The target is a nuclear transport factor 2 family protein from Microbacteriaceae, with this sequence: MPSISAALRDLLGATDLTVEDALTRHVADDYRQSTDGTWIDRAAFAAQLTQLRGFVEHIDIEVKGELTQGASYAERHVITVTGRDGSTGSQEVYLFGEIAADGRFAWLEELTRALPTA

The starting binder is a nanobody, numbered sequentially along its chain: EVQLVESGGGVVQPGRSLRLSCAASGFTLRNYIMHWVRQAPGKGLEWIGNIDPMNIEFYNPSLKSLVTISRDDSTNTLYLQMNSLRAEDTAIYYCARQAADENRREHEFDSWGKGTLVTVSS

Here is the predicted structure of the unmutated complex.
Amino acid sequence: MPSISAALRDLLGATDLTVEDALTRHVADDYRQSTDGTWIDRAAFAAQLTQLRGFVEHIDIEVKGELTQGASYAERHVITVTGRDGSTGSQEVYLFGEIAADGRFAWLEELTRALPTA
Amino acid sequence: EVQLVESGGGVVQPGRSLRLSCAASGFTLRNYIMHWVRQAPGKGLEWIGNIDPMNIEFYNPSLKSLVTISRDDSTNTLYLQMNSLRAEDTAIYYCARQAADENRREHEFDSWGKGTLVTVSS
Repeated sequence: MPSISAALRDLLGATDLTVEDALTRHVADDYRQSTDGTWIDRAAFAAQLTQLRGFVEHIDIEVKGELTQGASYAERHVITVTGRDGSTGSQEVYLFGEIAADGRFAWLEELTRALPTA
Repeated sequence: EVQLVESGGGVVQPGRSLRLSCAASGFTLRNYIMHWVRQAPGKGLEWIGNIDPMNIEFYNPSLKSLVTISRDDSTNTLYLQMNSLRAEDTAIYYCARQAADENRREHEFDSWGKGTLVTVSS
């Protein structure tokens, strides 16, 4: 079953997949996503992932809730990112999106809330 | 051609707030990890923090209660909000872009602005 938390582990976690291979596995060819109201296309997302892989050492995702009904997908999670410099950042994410007929994500819309760092 | 231009520096009294801007051209800020760094007179560089494409903010622990980094995608501008300024916050403030390399295991900066001077004095 597709999940965004599983996709994020392939995109940013410990993986030997390239950015493009991870995207091909998890998102549709015409994928778009919004984070806090800013929409980007698949190519822009790939560029962002390349940047993030240069900084991110480790991610930890705690799924707080997940629902799938038909093509509709929703997830609430907390992600904690550890950078290669040892710094940490955390955010709570509420997302809603659509799963394409082939099981890949067609689009996602996310709202984020910064969490106090420990 | 990549350019970063900081602005908003000046002389401020202790206890006041100040917002610095970093105007970017030649690239889309949203796609990069963007940093703020400062250098006080006679001191080395001090990392302040960064904001990444996921909107996750990271801060130097000694500064995190005093500063906030934000970004305006529509104007391609990075911001540093500084509150409760102290004399030790007197420094040249720089914005910097992290190099894009999915195989790099440590972060490096590939572009810097010329800086903007903040002087905190009575």

Every structure and outcome here is a computed prediction, and none has been checked by experiment.

What happens with Arg30Ser, in the binder's CDR1? The mutation is predicted to be deleterious, so the starting sequence remains the working design. Arginine rests against target Thr38, whereas serine only grazes target Gln48. Hydrogen bonds from binder Asn55 to target Asp36 and from binder Asp73 to target Thr38 also disappear, so the cost may lie in these neighboring losses.

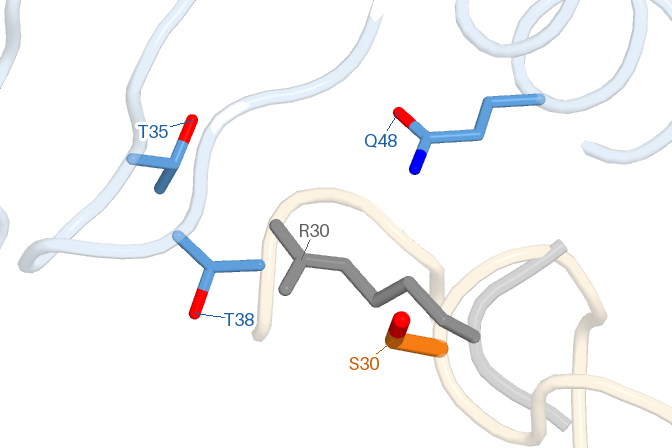
Arg30Ser is shown with the old side chain in gray, the new one in orange, and target Thr35, Thr38 and Gln48 in blue. Each close-up shows one of several predicted models, with close polar atoms joined by dashes; the text counts only contacts that most of the models share.

How does Gln98Asp fare in CDR3? It is superior by the score and becomes the working design. A backbone hydrogen bond with target Gln51 fades to a light touch, but in the binder's framework, Trp47 now meets target Ser87 and Asp73 settles against target Thr38. The benefit may be indirect, coming from how the nanobody sits.

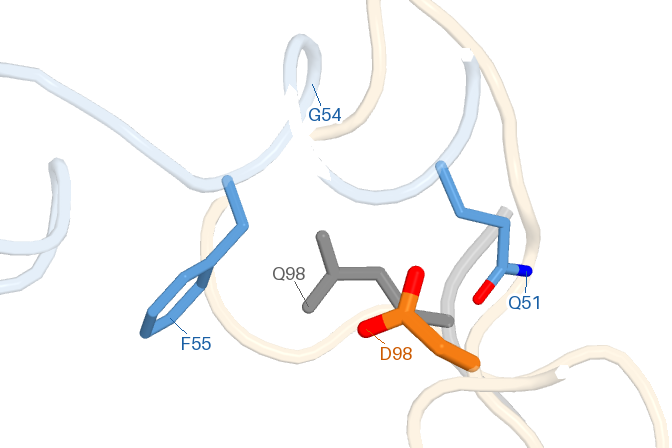
Gln98Asp appears with target Gln51, Gly54 and Phe55.

What does Tyr32Pro do to CDR1? It is predicted to be neutral and is not kept. Tyrosine lies against target Gln51, which proline scarcely reaches. The aromatic contact therefore seems to contribute little.

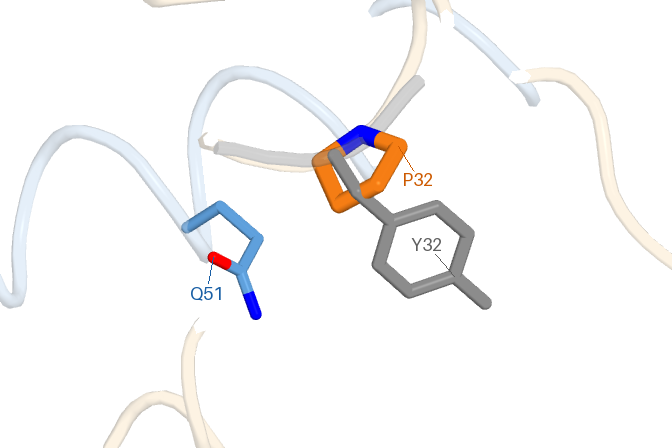
Tyr32Pro is shown beside target Gln51.

And Asn31Ser, next door? This candidate is inferior by the score and is dropped. Asparagine fits against target Gln48 and hydrogen bonds to it, while the shorter serine only brushes target Gln48 and Gln51. Losing that bond with nothing gained elsewhere is a plausible cause.

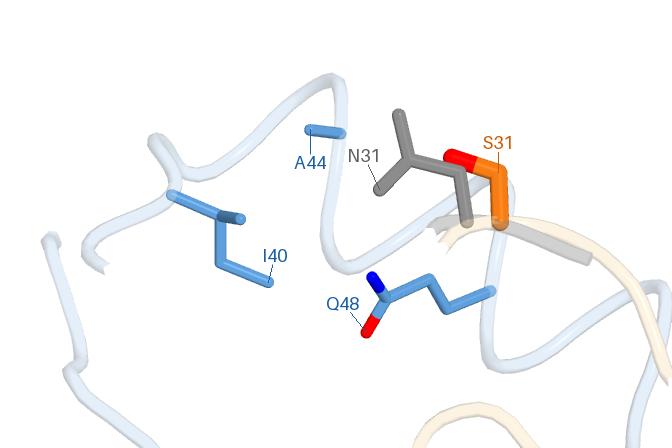
Asn31Ser is drawn with target Ile40, Ala44 and Gln48.

What follows from Ala100Lys in CDR3? It is predicted to be deleterious, and alanine stays. Alanine makes faint contact with target Gln51, and lysine adds only an equally faint one with target Ala47. Binder Asp73 also loses its close fit with target Thr38. The long, charged side chain appears to bring too little to offset that.

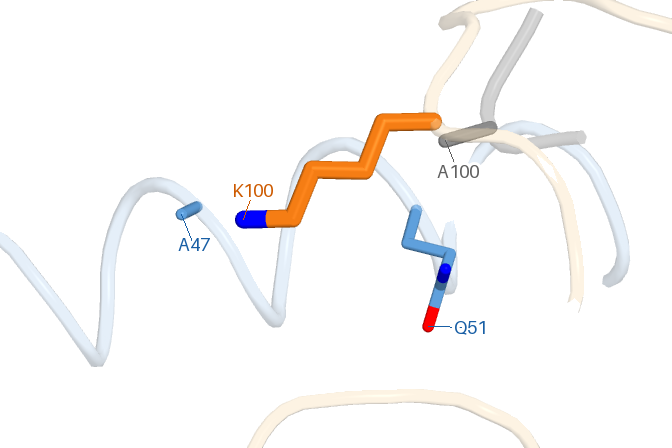
Ala100Lys appears near target Ala47 and Gln51.

How does the interface respond to Ile33Trp in CDR1? The candidate is far inferior by the score and is discarded. Isoleucine nestles against target Leu52 and Phe55 and has a backbone hydrogen bond with target Gln51. With tryptophan, the binder cannot be placed reliably, so there are no new contacts to compare. The large double ring probably does not fit the space.

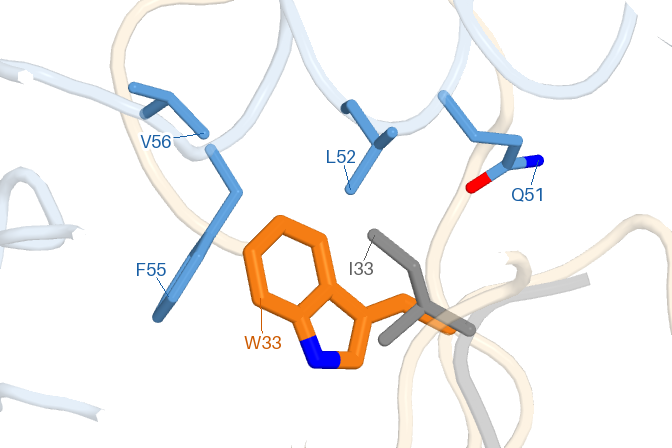
Ile33Trp is shown with target Gln51, Leu52, Phe55 and Val56.

What about Asp52Leu in CDR2? This mutation is predicted to be beneficial and joins the working design. The binder's aspartate lies against the target's own Leu52, and the new leucine keeps that contact while reaching target Phe55. Burying a charge against hydrophobic groups is costly, so a nonpolar replacement likely suits the spot. The gain comes despite lost contacts between binder Trp47 and target Ser87 and between binder Met54 and target Leu12.

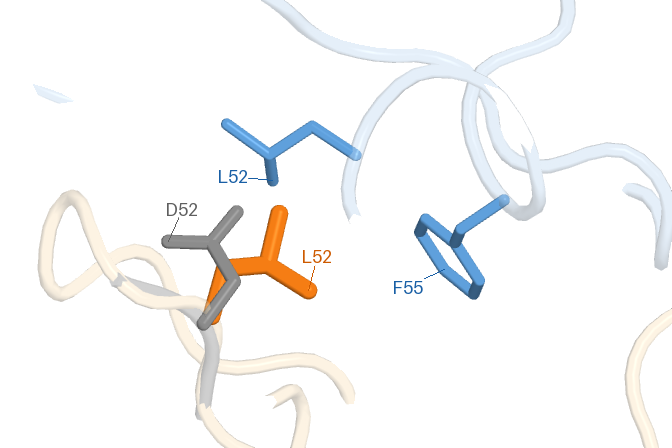
The binder's Asp52Leu is drawn with target Leu52 and Phe55.

Does moving the side chain's branch point, with binder Leu52Ile, make a difference? The two are level by the score, and leucine stays. Both touch target Leu52 and Phe55, suggesting that hydrophobic character matters more than exact shape. Binder Met54 gains contact with target Ile79, while binder Arg30 loses hydrogen bonds to target Thr38 and the backbone of target Thr35.

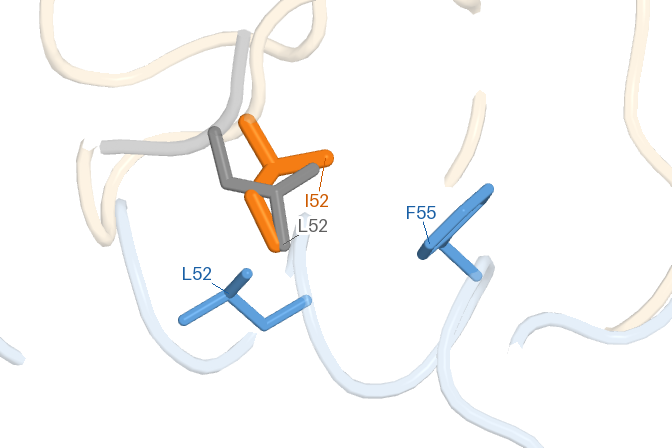
The binder's Leu52Ile appears beside target Leu52 and Phe55.

What is the effect of Arg104Thr in CDR3? It is predicted to be neutral, leaving the working design unchanged. Arginine only skims target Gly54 and Arg84, and threonine skims just the glycine. Binder Ala100 slips off target Gln51 at no evident cost. Position 104 looks peripheral.

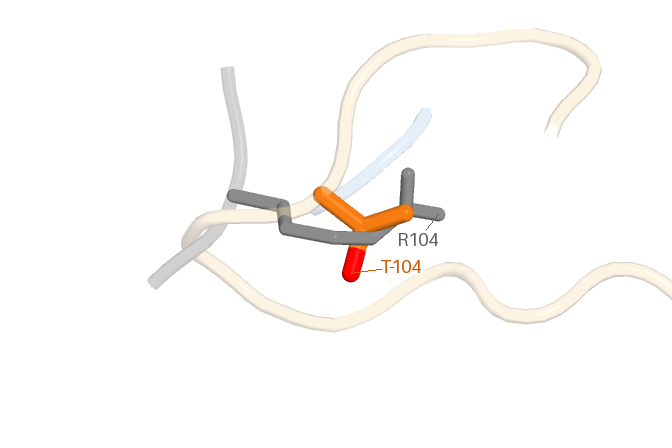
Arg104Thr is shown with no target residue near enough to draw.

How does Pro53Val turn out in CDR2? It is predicted to be strongly deleterious and is rejected. Both residues sit against target Gln48 and Leu52, and the only loss is the hydrogen bond from binder Arg30 to target Thr38. The contacts do not explain so large a drop.

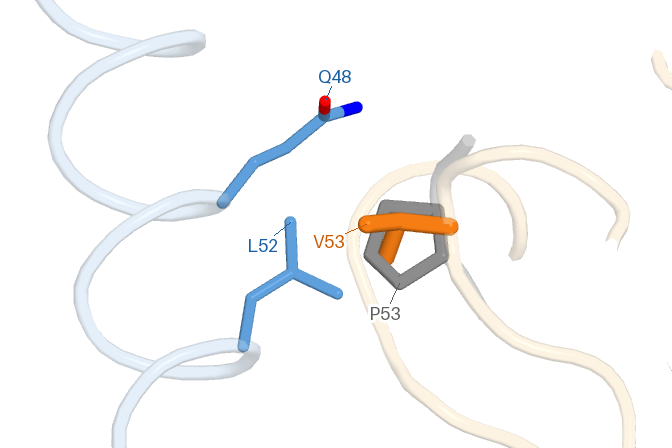
Pro53Val is drawn with target Gln48 and Leu52.

What comes of His107Asn in CDR3? The candidate is neither superior nor inferior by the score, so histidine remains. Its ring leans on target Phe55, whereas asparagine finds no lasting partner. Binder Arg30 loses its hydrogen bonds to target Thr35 and Thr38, but binder Met54 regains target Leu12, which may compensate.

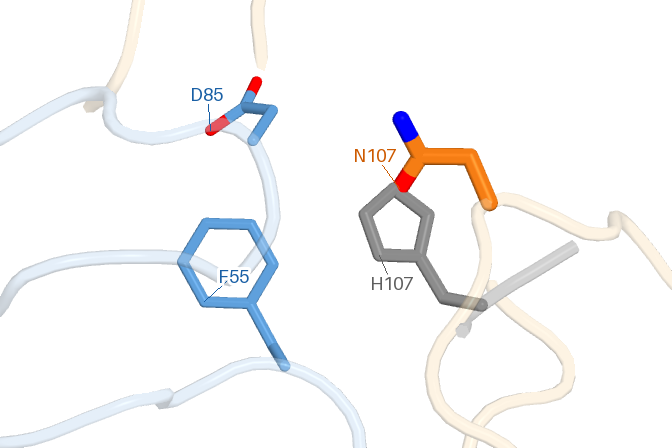
His107Asn appears with target Phe55 and Asp85.

And Ala99Gly, in the same loop? It is predicted to be neutral and is not adopted. Alanine's slight touch on target Gln51 vanishes, along with the bond from binder Arg30 to target Thr38 and the contact of binder Ala100 with target Gln51. Binder Arg105 also nears the like-charged target Arg84. In a possible trade, binder Lys64 hydrogen bonds to the backbone of target Thr117, and binder Asp101 meets target Thr50.

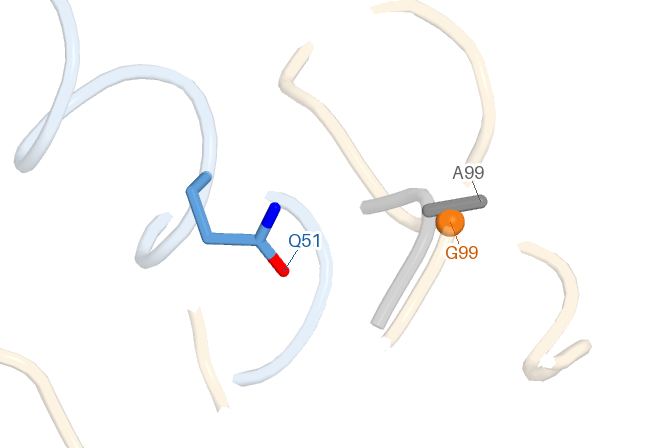
Ala99Gly is shown beside target Gln51.

What does Pro53Thr do in CDR2? It is about even by the score, and proline is retained. Threonine gives up proline's contact with target Leu52 but stays against target Gln48 and hydrogen bonds to its backbone. Binder Met54 gains target Ile79, while binder Arg30 loses its bonds to target Thr35 and Thr38 and binder Ala100 leaves target Gln51. Since threonine and valine are similar in shape, the hydroxyl may explain their different outcomes.

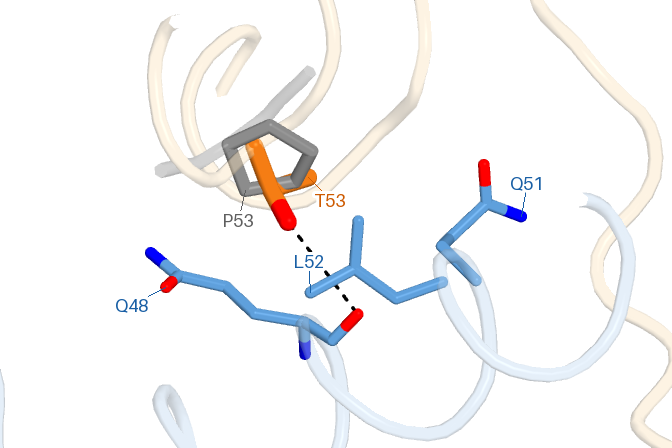
Pro53Thr is drawn with target Gln48, Gln51 and Leu52.

How does Phe58Met fare, further along CDR2? It is far superior by the score and becomes the working design. Both side chains cover target Phe55, Val81, Ser87, Thr88 and Gly89, where the helix meets the strands. Flexible methionine may follow this surface better than a rigid ring. Binder Trp47 and Asp101 gain contacts with target Ser87 and Thr50, respectively, and binder Lys64 hydrogen bonds to the backbone of target Thr117, although binder Ala100 no longer rests on target Gln51.

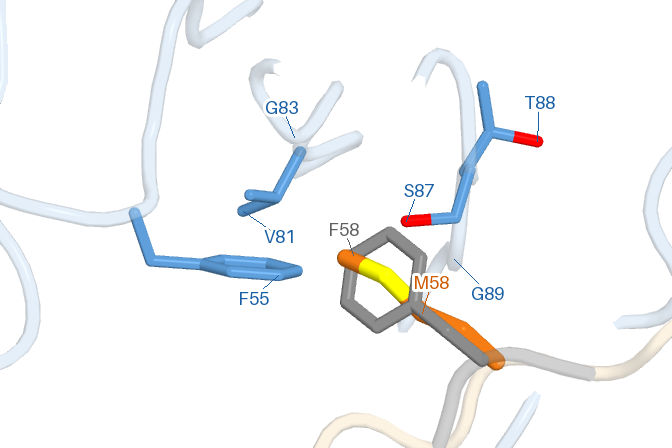
Phe58Met appears among target Phe55, Val81, Gly83, Ser87, Thr88 and Gly89.

What happens when Glu57Gln removes a charge from CDR2? The mutation is predicted to be neutral and is left out. Either residue makes only glancing contact with target Thr88, Gly89 and Ala114, so the charge seems unimportant. Binder Lys64 loses its bond to target Thr117 without a clear penalty.

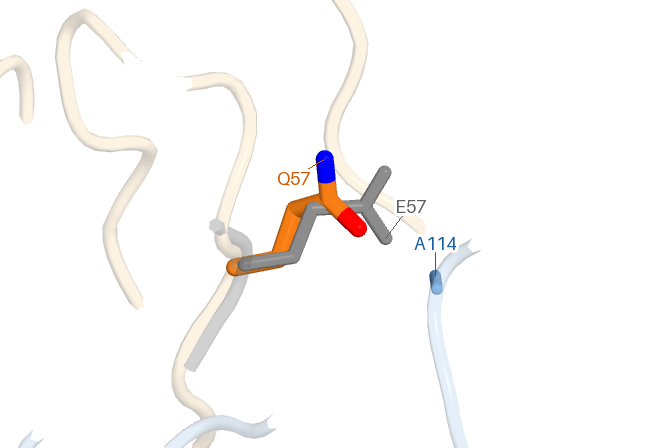
Glu57Gln is shown near target Ala114.

What if Asn31Asp adds a charge to CDR1? By the score it roughly ties with the working design, which stays as it is. Aspartate preserves both the hydrogen bond and the close fit with target Gln48, as its resemblance to asparagine would suggest. Binder Met54 loses contact with target Leu52, to little effect.

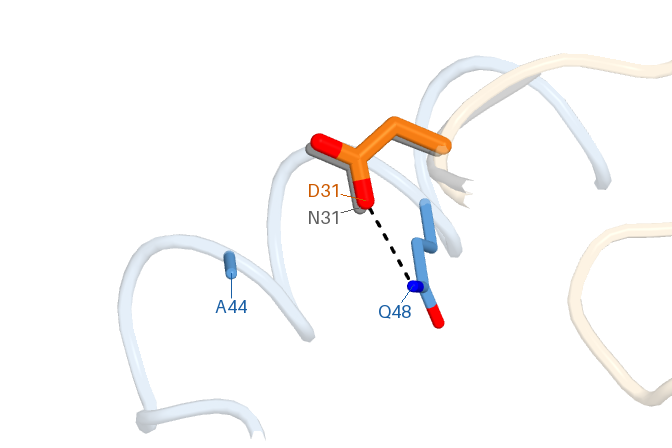
Asn31Asp is drawn with target Ala44 and Gln48.

How does Arg30Ser behave in the current working design? Here it is predicted to be neutral, and it is not carried forward. Arginine's contact with target Thr38 gives way to a backbone hydrogen bond with target Gln48. Binder Met54 reaches target Leu12, and binder Asn55 gains a backbone hydrogen bond with target Gln91. No neighboring bonds are lost this time, which may be why the earlier penalty is absent.

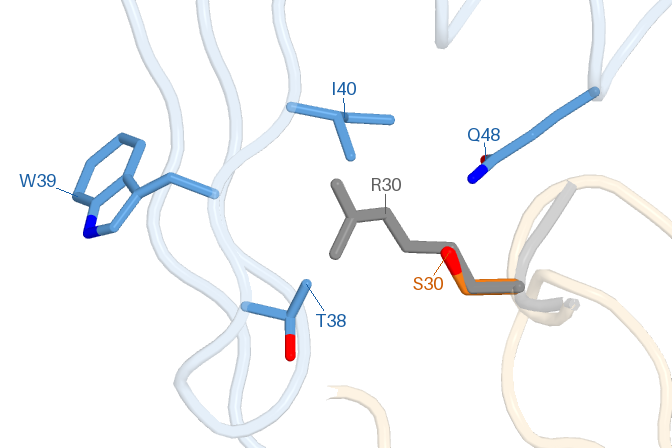
Arg30Ser appears with target Thr38, Trp39, Ile40 and Gln48.

And Asn31Ser in this same setting? It is predicted to be neutral, and asparagine stays. Serine again forfeits the hydrogen bond to target Gln48, only brushing that residue and target Gln51. Now, however, binder Arg30 gains a hydrogen bond to target Thr35, perhaps making up the difference.

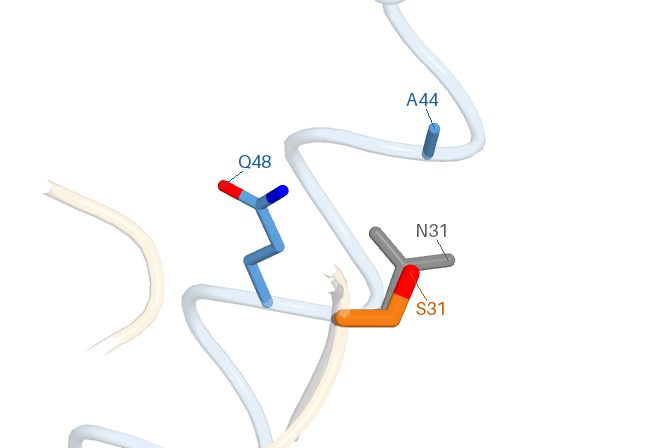
Asn31Ser is shown beside target Ala44 and Gln48.

The best design overall is Asp52Leu/Phe58Met/Gln98Asp, which is far superior to the start by the score and has a confidently predicted interface: EVQLVESGGGVVQPGRSLRLSCAASGFTLRNYIMHWVRQAPGKGLEWIGNILPMNIEMYNPSLKSLVTISRDDSTNTLYLQMNSLRAEDTAIYYCARDAADENRREHEFDSWGKGTLVTVSS

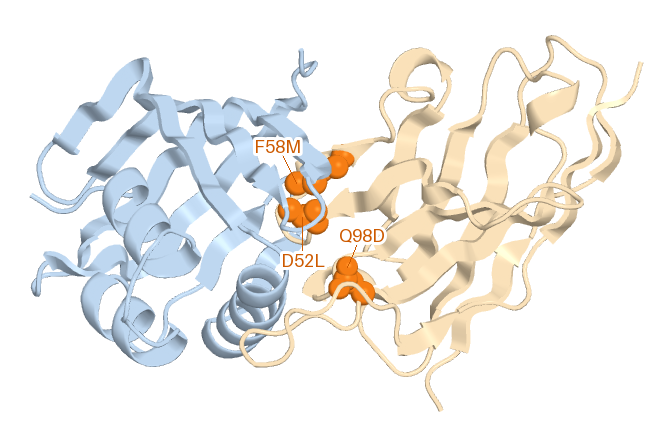
The whole complex is shown with the target in pale blue, the binder in pale orange, and the Asp52Leu/Phe58Met/Gln98Asp side chains as orange spheres.

For this target, the predictions favor a binder that covers target Leu52, Phe55 and Val81 with medium-sized nonpolar side chains. On the binder, that means isoleucine at 33, leucine or isoleucine rather than aspartate at 52, and methionine rather than phenylalanine at 58. Binder Met54 and Ile56 extend this surface, though neither is tested by mutation. Proline suits binder position 53, where threonine is also tolerated.

Around that center, the favored contacts are largely polar. Binder position 31 hydrogen bonds to target Gln48 as either asparagine or aspartate, while binder Asn55 and Asp73 bond to target Asp36 and Thr38. CDR3 lies along target Thr50, Gln51 and Gly54, with aspartate preferred over glutamine at binder position 98. Binder positions 32, 57, 99, 104 and 107 each accept the replacement tried with little change.

The predictions argue most strongly against tryptophan at binder position 33 and valine at 53, and also against lysine at 100. Serine at binder position 30 or 31 is deleterious in one setting and neutral in another, so a mutation is best judged in the design that will carry it.